Engineer: The target is a Streptomyces SsgA family sporulation and cell division regulator, possibly one domain of it: MATFSDGSLPDQRSTTRRVIAHQVREDTRIPVTTTLRYDSRDPYAVGFVFHVAPGADVVWYVDRGMLHAGVDAPAGTGDVRVSPSPGGEVLLDLDRDGHRALIAVDRGPLVKLLRKSYALVPLGGESAHLDWTAVTDALAS

The starting binder is this nanobody: QLQLVESGGGLVQAGGSMRLSCAASRNIYLYVRGWHRQAPGKQRELVAKIVIDDTDYADSVKGRFTISRDNTKNTVYLQMNSLKVEDTAVYYCAALRLSDFDLYWGQGTQVTVSS

Predicted structure:
């Protein structure tokens, strides 16, 4: 999907933020360059693009509402859990097909990304920003 | 690959109730999930959809059908009450990923409503 601005106009539909996250293991912390992404056309989700190797991205979509809650208190169930940790980090506990990863992300940059996303789509206002005709048409096809 | 498996269909008398389940092979909380049905000789129609807790229904089932979910089990449900003979169809679960509109279907479960 093309952006809705040319090179001279701001992108009004998305925001991104590049951070260094850490995969936490029992005795190591492995830095992973990570892009945080929010796009108002997928208004419920925050994307975490983990740049694990050149040409090898691992992408997780996490519920924005869960992240909003998870920065201050444990949130989520099942495959994705989000919780604060001492020292100003937020832990993502991600499980895909039995492959579990614990990822630490600094709270400050995550909160800043979330706040920019609220300017695009208010928290709780996500349904009003979906093109429900397009969703319904896709489901009917 | 995401897989969807419907269960819970069968034979029920008019006026009765039935609950369908759709189990997903992995977390689909952020997908739009839908129940569709196809009666013999008819086009497939969307009956109900849910994303997060936002739901919508076809007019023909409003007040009788309820879509719900249990994301700890990767499952979406369709509770069907006050069933009518015209509800007879194969019911399909669908999941739509909003980021790229990729669409996944189950194999369907037969619901037969007898008078």
């Amino acid at each position: 999907m093309a952006t809705f601005s040319d090179g001279s106009l701001p992108d009004q539909r998305s925001t991104t933020r590049r951070v260094i996250a850490h995969q936490v293991r029992e005795d190591t912390r492995i830095p992973v360059t990570t892009t945080l992404r929010y796009d108002s056309r997928d208004p419920y989700a925050v994307g975490f693009v983990f740049h694990v190797a050149p040409g090898a991205d691992v992408v997780w979509y996490v519920d924005r509402g869960m992240l909003h809650a998870g920065v201050d208190a444990p949130a989520g169930t099942g495959d994705v859990r989000v919780s604060p940790s001492p020292g100003g980090e937020v832990l993502l506990d991600l499980d895909r097909d039995g492959h579990r990863a614990l990822i630490a992300v600094d709270r400050g940059p995550l909160v800043k990304l979330l706040r920019k996303s609220y300017a695009l789509v208010p928290l709780g206002g996500e349904s009003a920003h979906l093109d429900w005709t397009a969703v319904t048409d896709a489901l009917a096809s | 690959q995401l897989q969807l498996v419907e269960s819970g269909g069968g034979l029920v008398q008019a006026g009765g109730s039935m609950r369908l389940s759709c189990a997903a092979s992995r977390n689909i909380y952020l997908y739009v999930r839908g129940w569709h049905r196809q009666a013999p000789g008819k086009q497939r129609e969307l009956v109900a959809k849910i994303v997060i807790d936002d739901t919508d229904y076809a007019d023909s089932v409003k007040g009788r059908f309820t879509i719900s979910r249990d994301n700890t089990k990767n499952t979406v449900y369709l509770q069907m009450n006050s069933l009518k003979v015209e509800d007879t169809a194969v019911y399909y679960c669908a999941a739509l990923r909003l980021s790229d509109f990729d669409l996944y279907w189950g194999q369907g479960t037969q619901v037969t409503v007898s008078s």

Where do they meet?

Analyst: The site spans the target's strand residues Tyr61 to Asp63, loop residues including Tyr44 and Asp79, and a largely hydrophobic helix bearing Trp132, Val135, Ala138 and Leu139. Numbering is sequential along each chain, with no antibody scheme. All structures and binding changes here are computed by a model rather than measured.

Engineer: What do Tyr29Ser and Ile52Arg do to the binder?

Analyst: Tyr29 in CDR1 rests against target Asp63, and Ile52 in CDR2 against target Tyr44. With both mutations, predicted affinity rises sharply, and this variant becomes the parent. Ser29 has no steady contact, while Arg52 keeps the Tyr44 contact and forms a salt bridge with Asp63. That charge pairing plausibly helps, though neither mutation is tested alone.

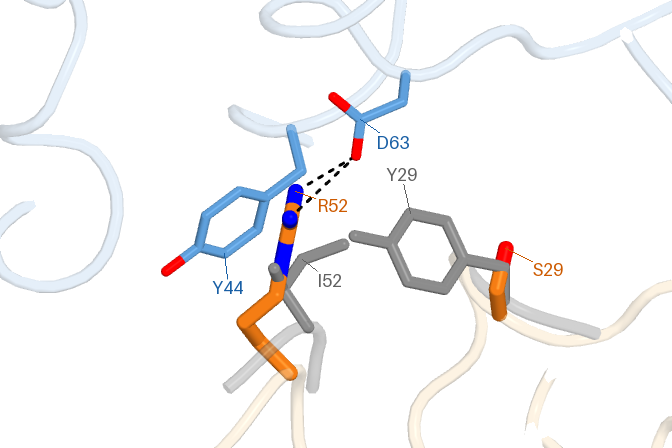
Ile52Arg and Tyr29Ser near target Tyr44 and Asp63, with old side chains gray, new ones orange and target residues blue. Only one of the repeated predictions is pictured each time, with dashes for its possible hydrogen bonds; a bond that most other predictions lack is treated as absent in the text.

Engineer: What about Asn27His?

Analyst: Asn27 in CDR1 makes a backbone hydrogen bond to target Asp79. The variant is a poorer predicted binder, so the parent stays. His27 only grazes target Met66, Thr77 and Asp79, and the missing bond may explain the decline.

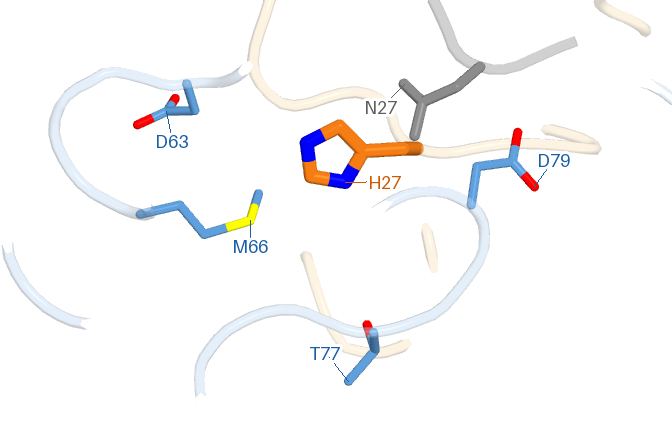
Asn27His beside target Met66, Thr77 and Asp79.

Engineer: And Ser29Asp with Arg52Tyr?

Analyst: Ser29 has no regular partner, and Arg52 meets target Tyr44 and Asp63. The predicted effect is negative. Tyr52 still touches Tyr44 but cannot form the salt bridge, while Asp29 gains no contact. The shift toward negative charge probably suits this acidic patch poorly.

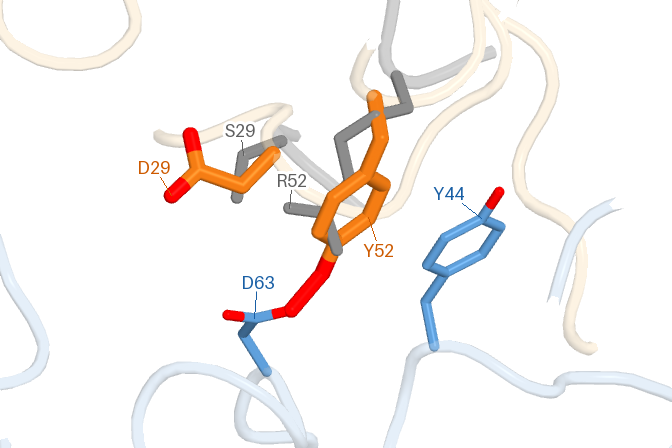
Arg52Tyr and Ser29Asp with target Tyr44 and Asp63.

Engineer: How does Asp100Thr fare?

Analyst: Asp100 in CDR3 makes no lasting target contact. The variant is superior by the score and becomes the parent. Thr100 merely brushes target Tyr61, but target Asp42 gains a salt bridge from binder Arg97 and a hydrogen bond from binder Ser99. Removing a negative charge may help the loop approach Asp42.

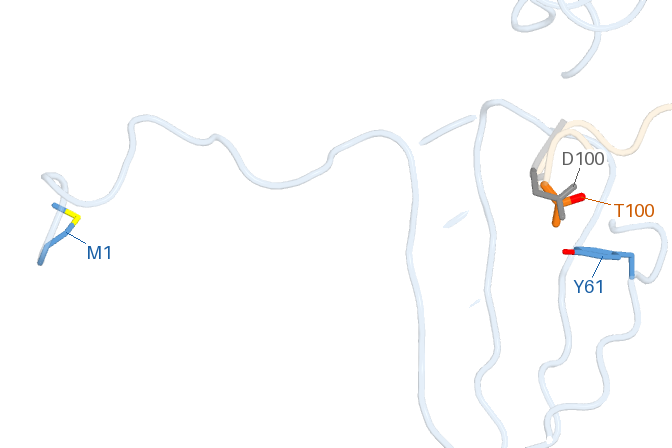
Asp100Thr near target Tyr61.

Engineer: What happens with Val32Ala and Arg33Val?

Analyst: In CDR1, Val32 leans on target Val135, while Arg33 has no stable contact. The modelled interaction gets stronger, and both mutations carry forward. Ala32 lightly touches target Val135 and Leu139, and Val33 just reaches Leu139. These contacts do not explain the gain.

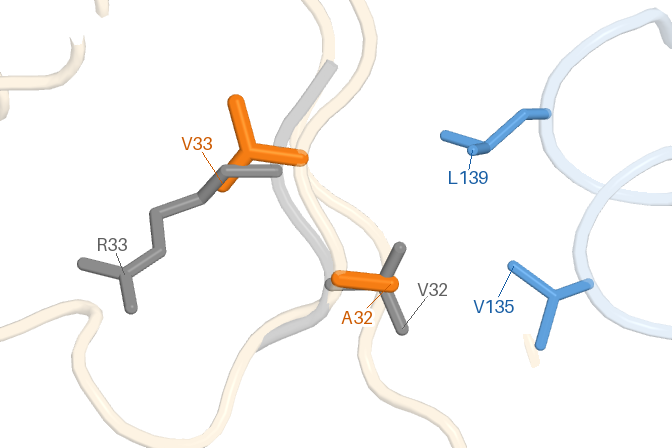
Val32Ala and Arg33Val beside target Val135 and Leu139.

Engineer: What about Gly34Leu with Arg52Met?

Analyst: Gly34 in CDR1 skims target Leu139, and Arg52 engages target Tyr44 and Asp63. This variant is far inferior by the score. Its binding position cannot be predicted reliably, so any reason is tentative: leucine may crowd the helix, and methionine lacks the charge for a salt bridge.

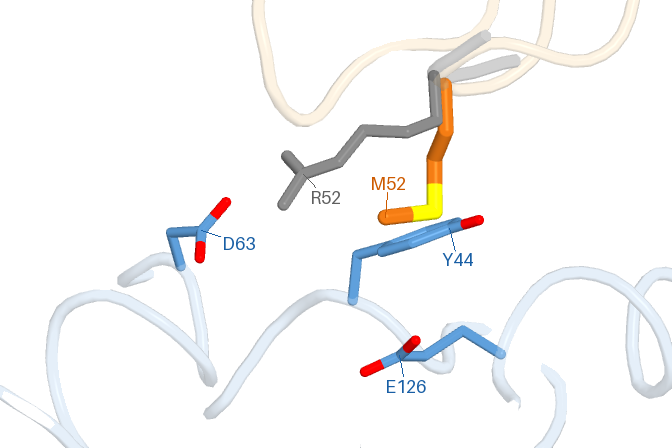
Arg52Met laid onto the parent's pose, with target Tyr44, Asp63 and Glu126.

Engineer: And Arg26His with Thr100Asp?

Analyst: Arg26 in CDR1 forms a salt bridge with target Asp97 but also lies against the like-charged target Arg96. Thr100 brushes target Tyr61. Predicted affinity rises, making this the parent. His26 nestles against target Asp79 and Arg96, and binder Ser29 gains a hydrogen bond to target Asp63. The restored Asp100 has no steady partner, and binder Arg97 loses its salt bridge. Since threonine was favored at 100 earlier, relief of repulsion at 26 is the likelier cause, though no variant isolates it.

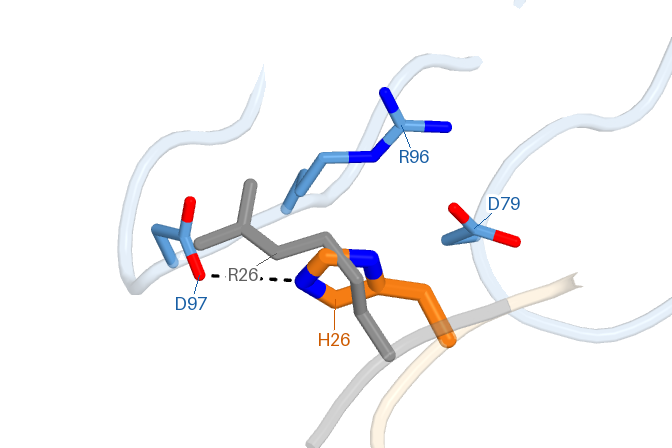
Arg26His among target Asp79, Arg96 and Asp97.

Engineer: How do Ser29Gly and Leu96Met compare?

Analyst: Ser29 bonds to target Asp63, while Leu96 in CDR3 sits against target Val135, Ala138 and Leu139. The modelled interaction gets weaker. Met96 reaches the same helix residues, but Gly29 loses the hydrogen bond. Either that loss or methionine's greater flexibility could be responsible.

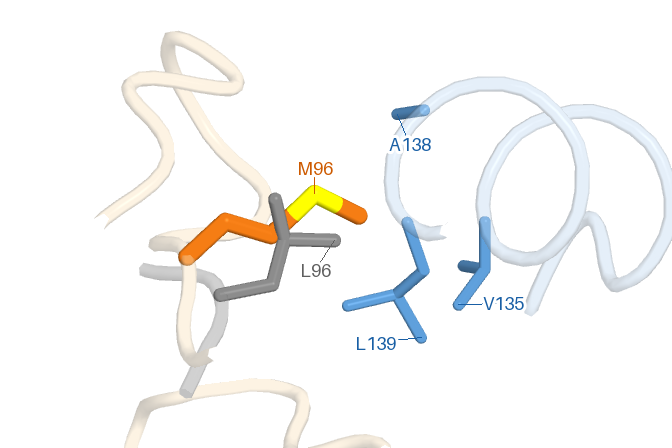
Leu96Met facing target Val135, Ala138 and Leu139.

Engineer: What do His26Asp and Lys49Thr do?

Analyst: His26 touches target Asp79 and Arg96. Lys49 in CDR2 lies along target Trp132, Thr136 and Leu139, hydrogen bonding to Thr136. Predicted affinity falls. Thr49 keeps the packing without the bond, and Asp26 bonds to the backbone of Asp79 but brings like charges together. Both changes could carry a cost.

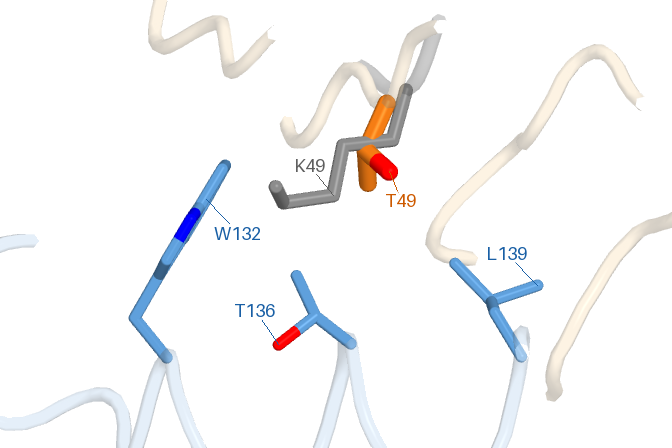
Lys49Thr with target Trp132, Thr136 and Leu139.

Engineer: And Leu30Met with Leu98Ile?

Analyst: Leu30 in CDR1 fits among target Tyr44, Ala45, Tyr61, Val62 and Asp63, and Leu98 in CDR3 meets target Leu130. The predicted effect is strongly negative. Met30 loses Tyr44, Ile98 retains Leu130, and binder Ser29 loses its hydrogen bond. Both replacements are hydrophobic, which suggests that shape matters at one or both positions.

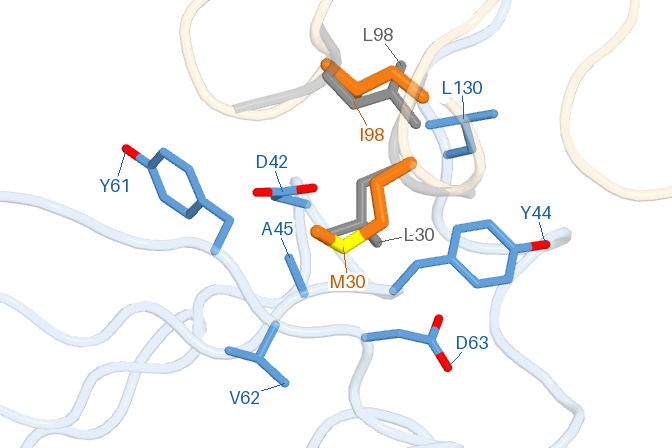
Leu30Met and Leu98Ile with target Tyr44, Tyr61, Asp63 and Leu130.

Engineer: What about His26Asn and Asn27Arg?

Analyst: His26 contacts target Asp79 and Arg96, and Asn27 has its backbone bond to Asp79. The result is a much poorer predicted binder. Asn26 has no steady contact, and Arg27 touches Asp79 without that bond. Binder Ser29 also lets go of target Asp63, suggesting a loosened CDR1.

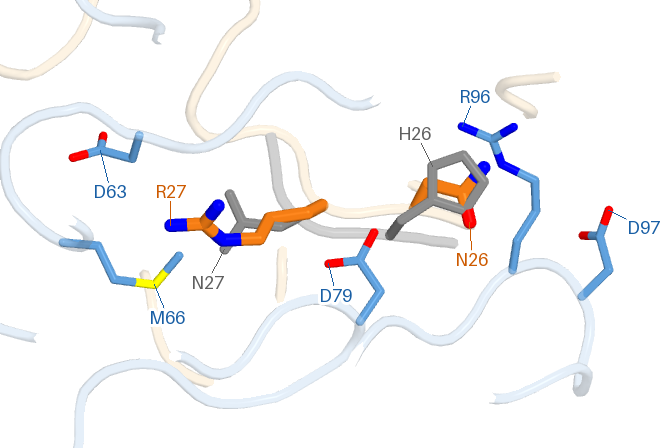
Asn27Arg and His26Asn near target Asp63, Asp79 and Arg96.

Engineer: How does Ala32Trp with Ser99His fare?

Analyst: Ala32 only grazes the target helix, while Ser99 in CDR3 rests on target Tyr61. Predicted affinity falls steeply. Trp32 reaches target Leu130, Trp132 and Val135, and His99 adds target Asp42. However, contacts from binder His26, Ser29 and Lys49 are lost, so the added bulk may shift the binder out of place.

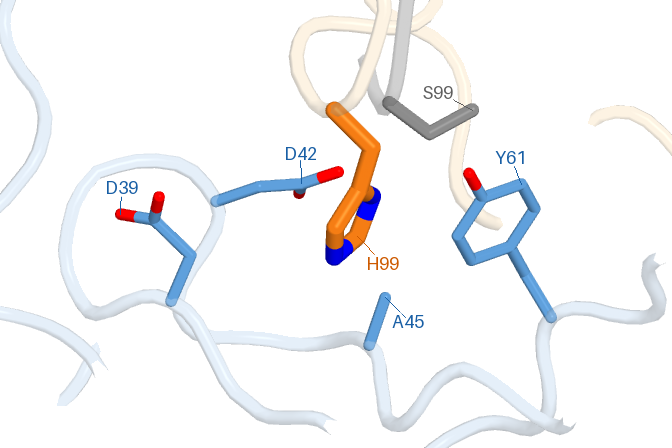
Ser99His beside target Asp42 and Tyr61.

Engineer: And Arg52Tyr with Leu96Phe?

Analyst: Arg52 pairs with target Asp63 beside Tyr44, and Leu96 sits on the target helix. The modelled interaction gets much weaker. Tyr52 exchanges the salt bridge for a hydrogen bond, while Phe96 touches the same residues as leucine. The lost charge, the larger ring at 96, or both may account for it.

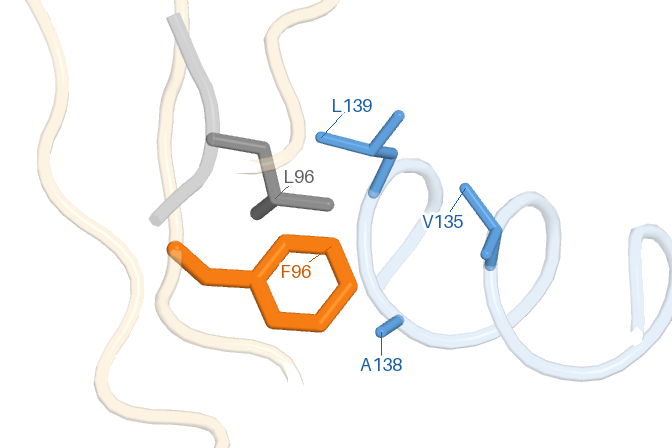
Leu96Phe against target Val135, Ala138 and Leu139.

Engineer: What happens with His26Tyr and Leu98Asn?

Analyst: His26 lies against target Asp79 and Arg96, and Leu98 against target Leu130. By the score, the variant is far inferior. Tyr26 keeps only Arg96, and Asn98 leaves Leu130 to hydrogen bond with the backbone of target Arg41. That polar bond may be a poor exchange for the lost packing.

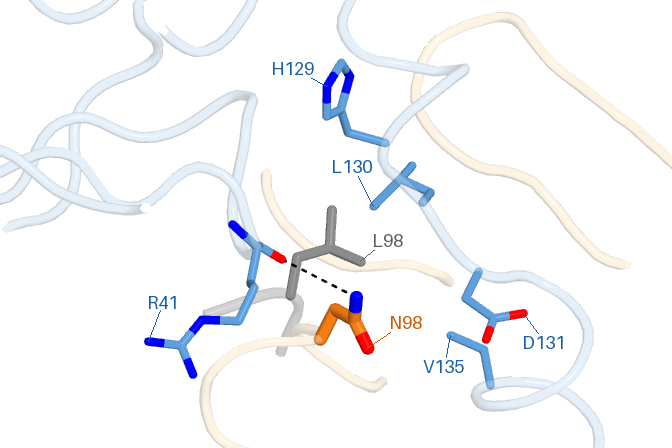
Leu98Asn with the parent laid onto the new pose, near target Arg41 and Leu130.

Engineer: What about Asn27His with Asp54Leu?

Analyst: Asn27 bonds to target Asp79, and Asp54 in CDR2 touches target Trp132. Predicted affinity is about unchanged, so the parent stays. Leu54 keeps the Trp132 contact. Here His27 preserves the backbone bond and adds target Met66, which may be why histidine is tolerated this time.

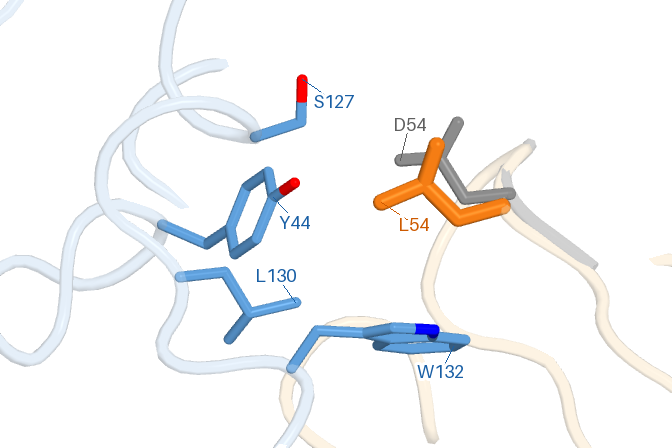
Asp54Leu near target Tyr44, Leu130 and Trp132.

Engineer: And Asn27His with Asp54Lys?

Analyst: The original partners are again target Asp79 and Trp132. The predicted effect is roughly neutral. His27 behaves as in the previous variant, and Lys54 still meets Trp132, so charge at 54 appears to matter little.

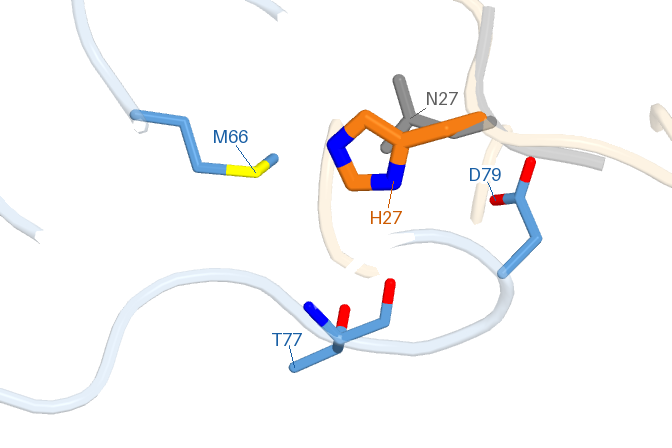
Asn27His with target Met66, Thr77 and Asp79.

Engineer: How do Asp54Ala and Leu96Ile compare?

Analyst: Asp54 touches target Trp132, and Leu96 spans target Val135, Ala138 and Leu139. This is a far poorer predicted binder. Ala54 keeps its partner, but Ile96 loses Val135, and binder Leu98 and Phe101 also shed contacts. Given the tolerance at 54, isoleucine's branching near the backbone is the likelier cause, though it is not tested alone.

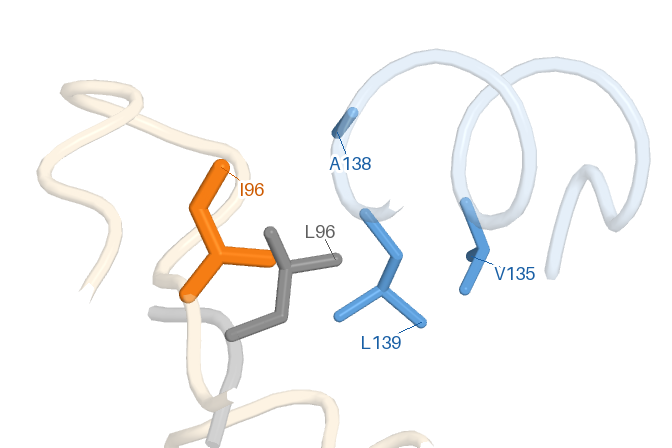
Leu96Ile beside target Val135, Ala138 and Leu139.

Engineer: What do Gly34Tyr and Leu103Met do?

Analyst: Gly34 skims target Leu139, and Leu103 in CDR3 lightly touches target Ala138, Leu139 and Ser141. Predicted affinity falls sharply, and the parent stays. No reliable binding position emerges, as with the other variant that enlarges residue 34. That hints at a lack of room, although both variants carry a second mutation.

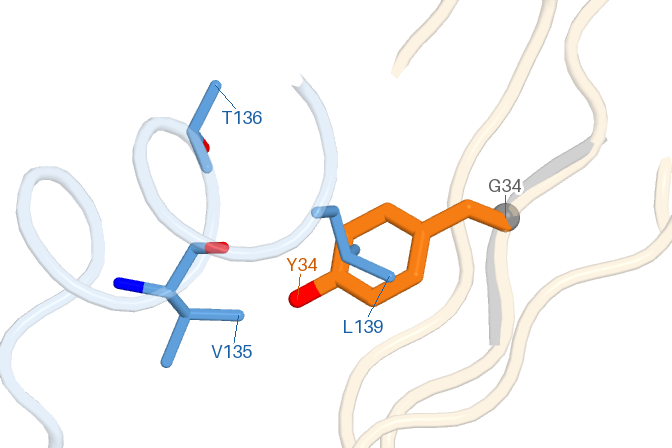
Gly34Tyr laid onto the parent's pose, with target Val135, Thr136 and Leu139.

Engineer: Which design ranks highest overall?

Analyst: The current parent, with Arg26His, Tyr29Ser, Val32Ala, Arg33Val and Ile52Arg, and with position 100 back to aspartate. It is a far better predicted binder than the start: QLQLVESGGGLVQAGGSMRLSCAASHNISLYAVGWHRQAPGKQRELVAKIVRDDTDYADSVKGRFTISRDNTKNTVYLQMNSLKVEDTAVYYCAALRLSDFDLYWGQGTQVTVSS

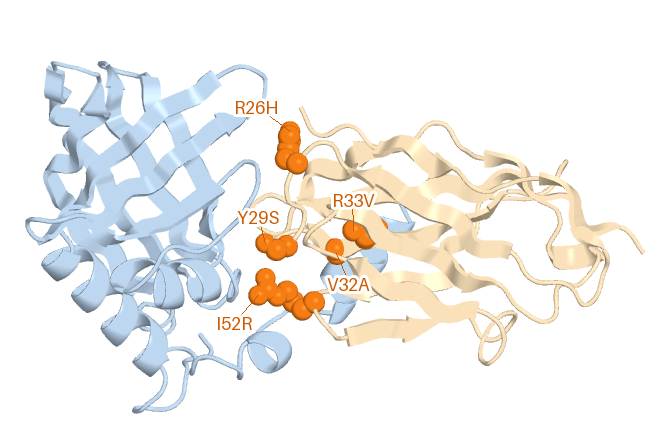
The whole final complex, with the target pale blue, the binder pale orange and side chains that differ from the start as orange spheres.

Engineer: So what does this target want from a binder?

Analyst: The predictions favor closely fitted hydrophobic side chains: binder Leu30 on the patch around target Tyr61, Leu98 on target Leu130, and Leu96 and Phe101 on the target helix. Around these, they favor a positive Arg52 and a small, polar Ser29 facing target Asp63, a backbone bond from position 27 to target Asp79, histidine at 26 beside target Arg96, and a long Lys49 reaching target Thr136. Binder position 54 appears permissive.

They disfavor bulk at binder positions 32 and 34, acidic residues at 26 and 29, loss of the charge at 52, and reshaping those leucines. Most of these preferences come from paired mutations, so each position's share of the predicted effect remains an inference.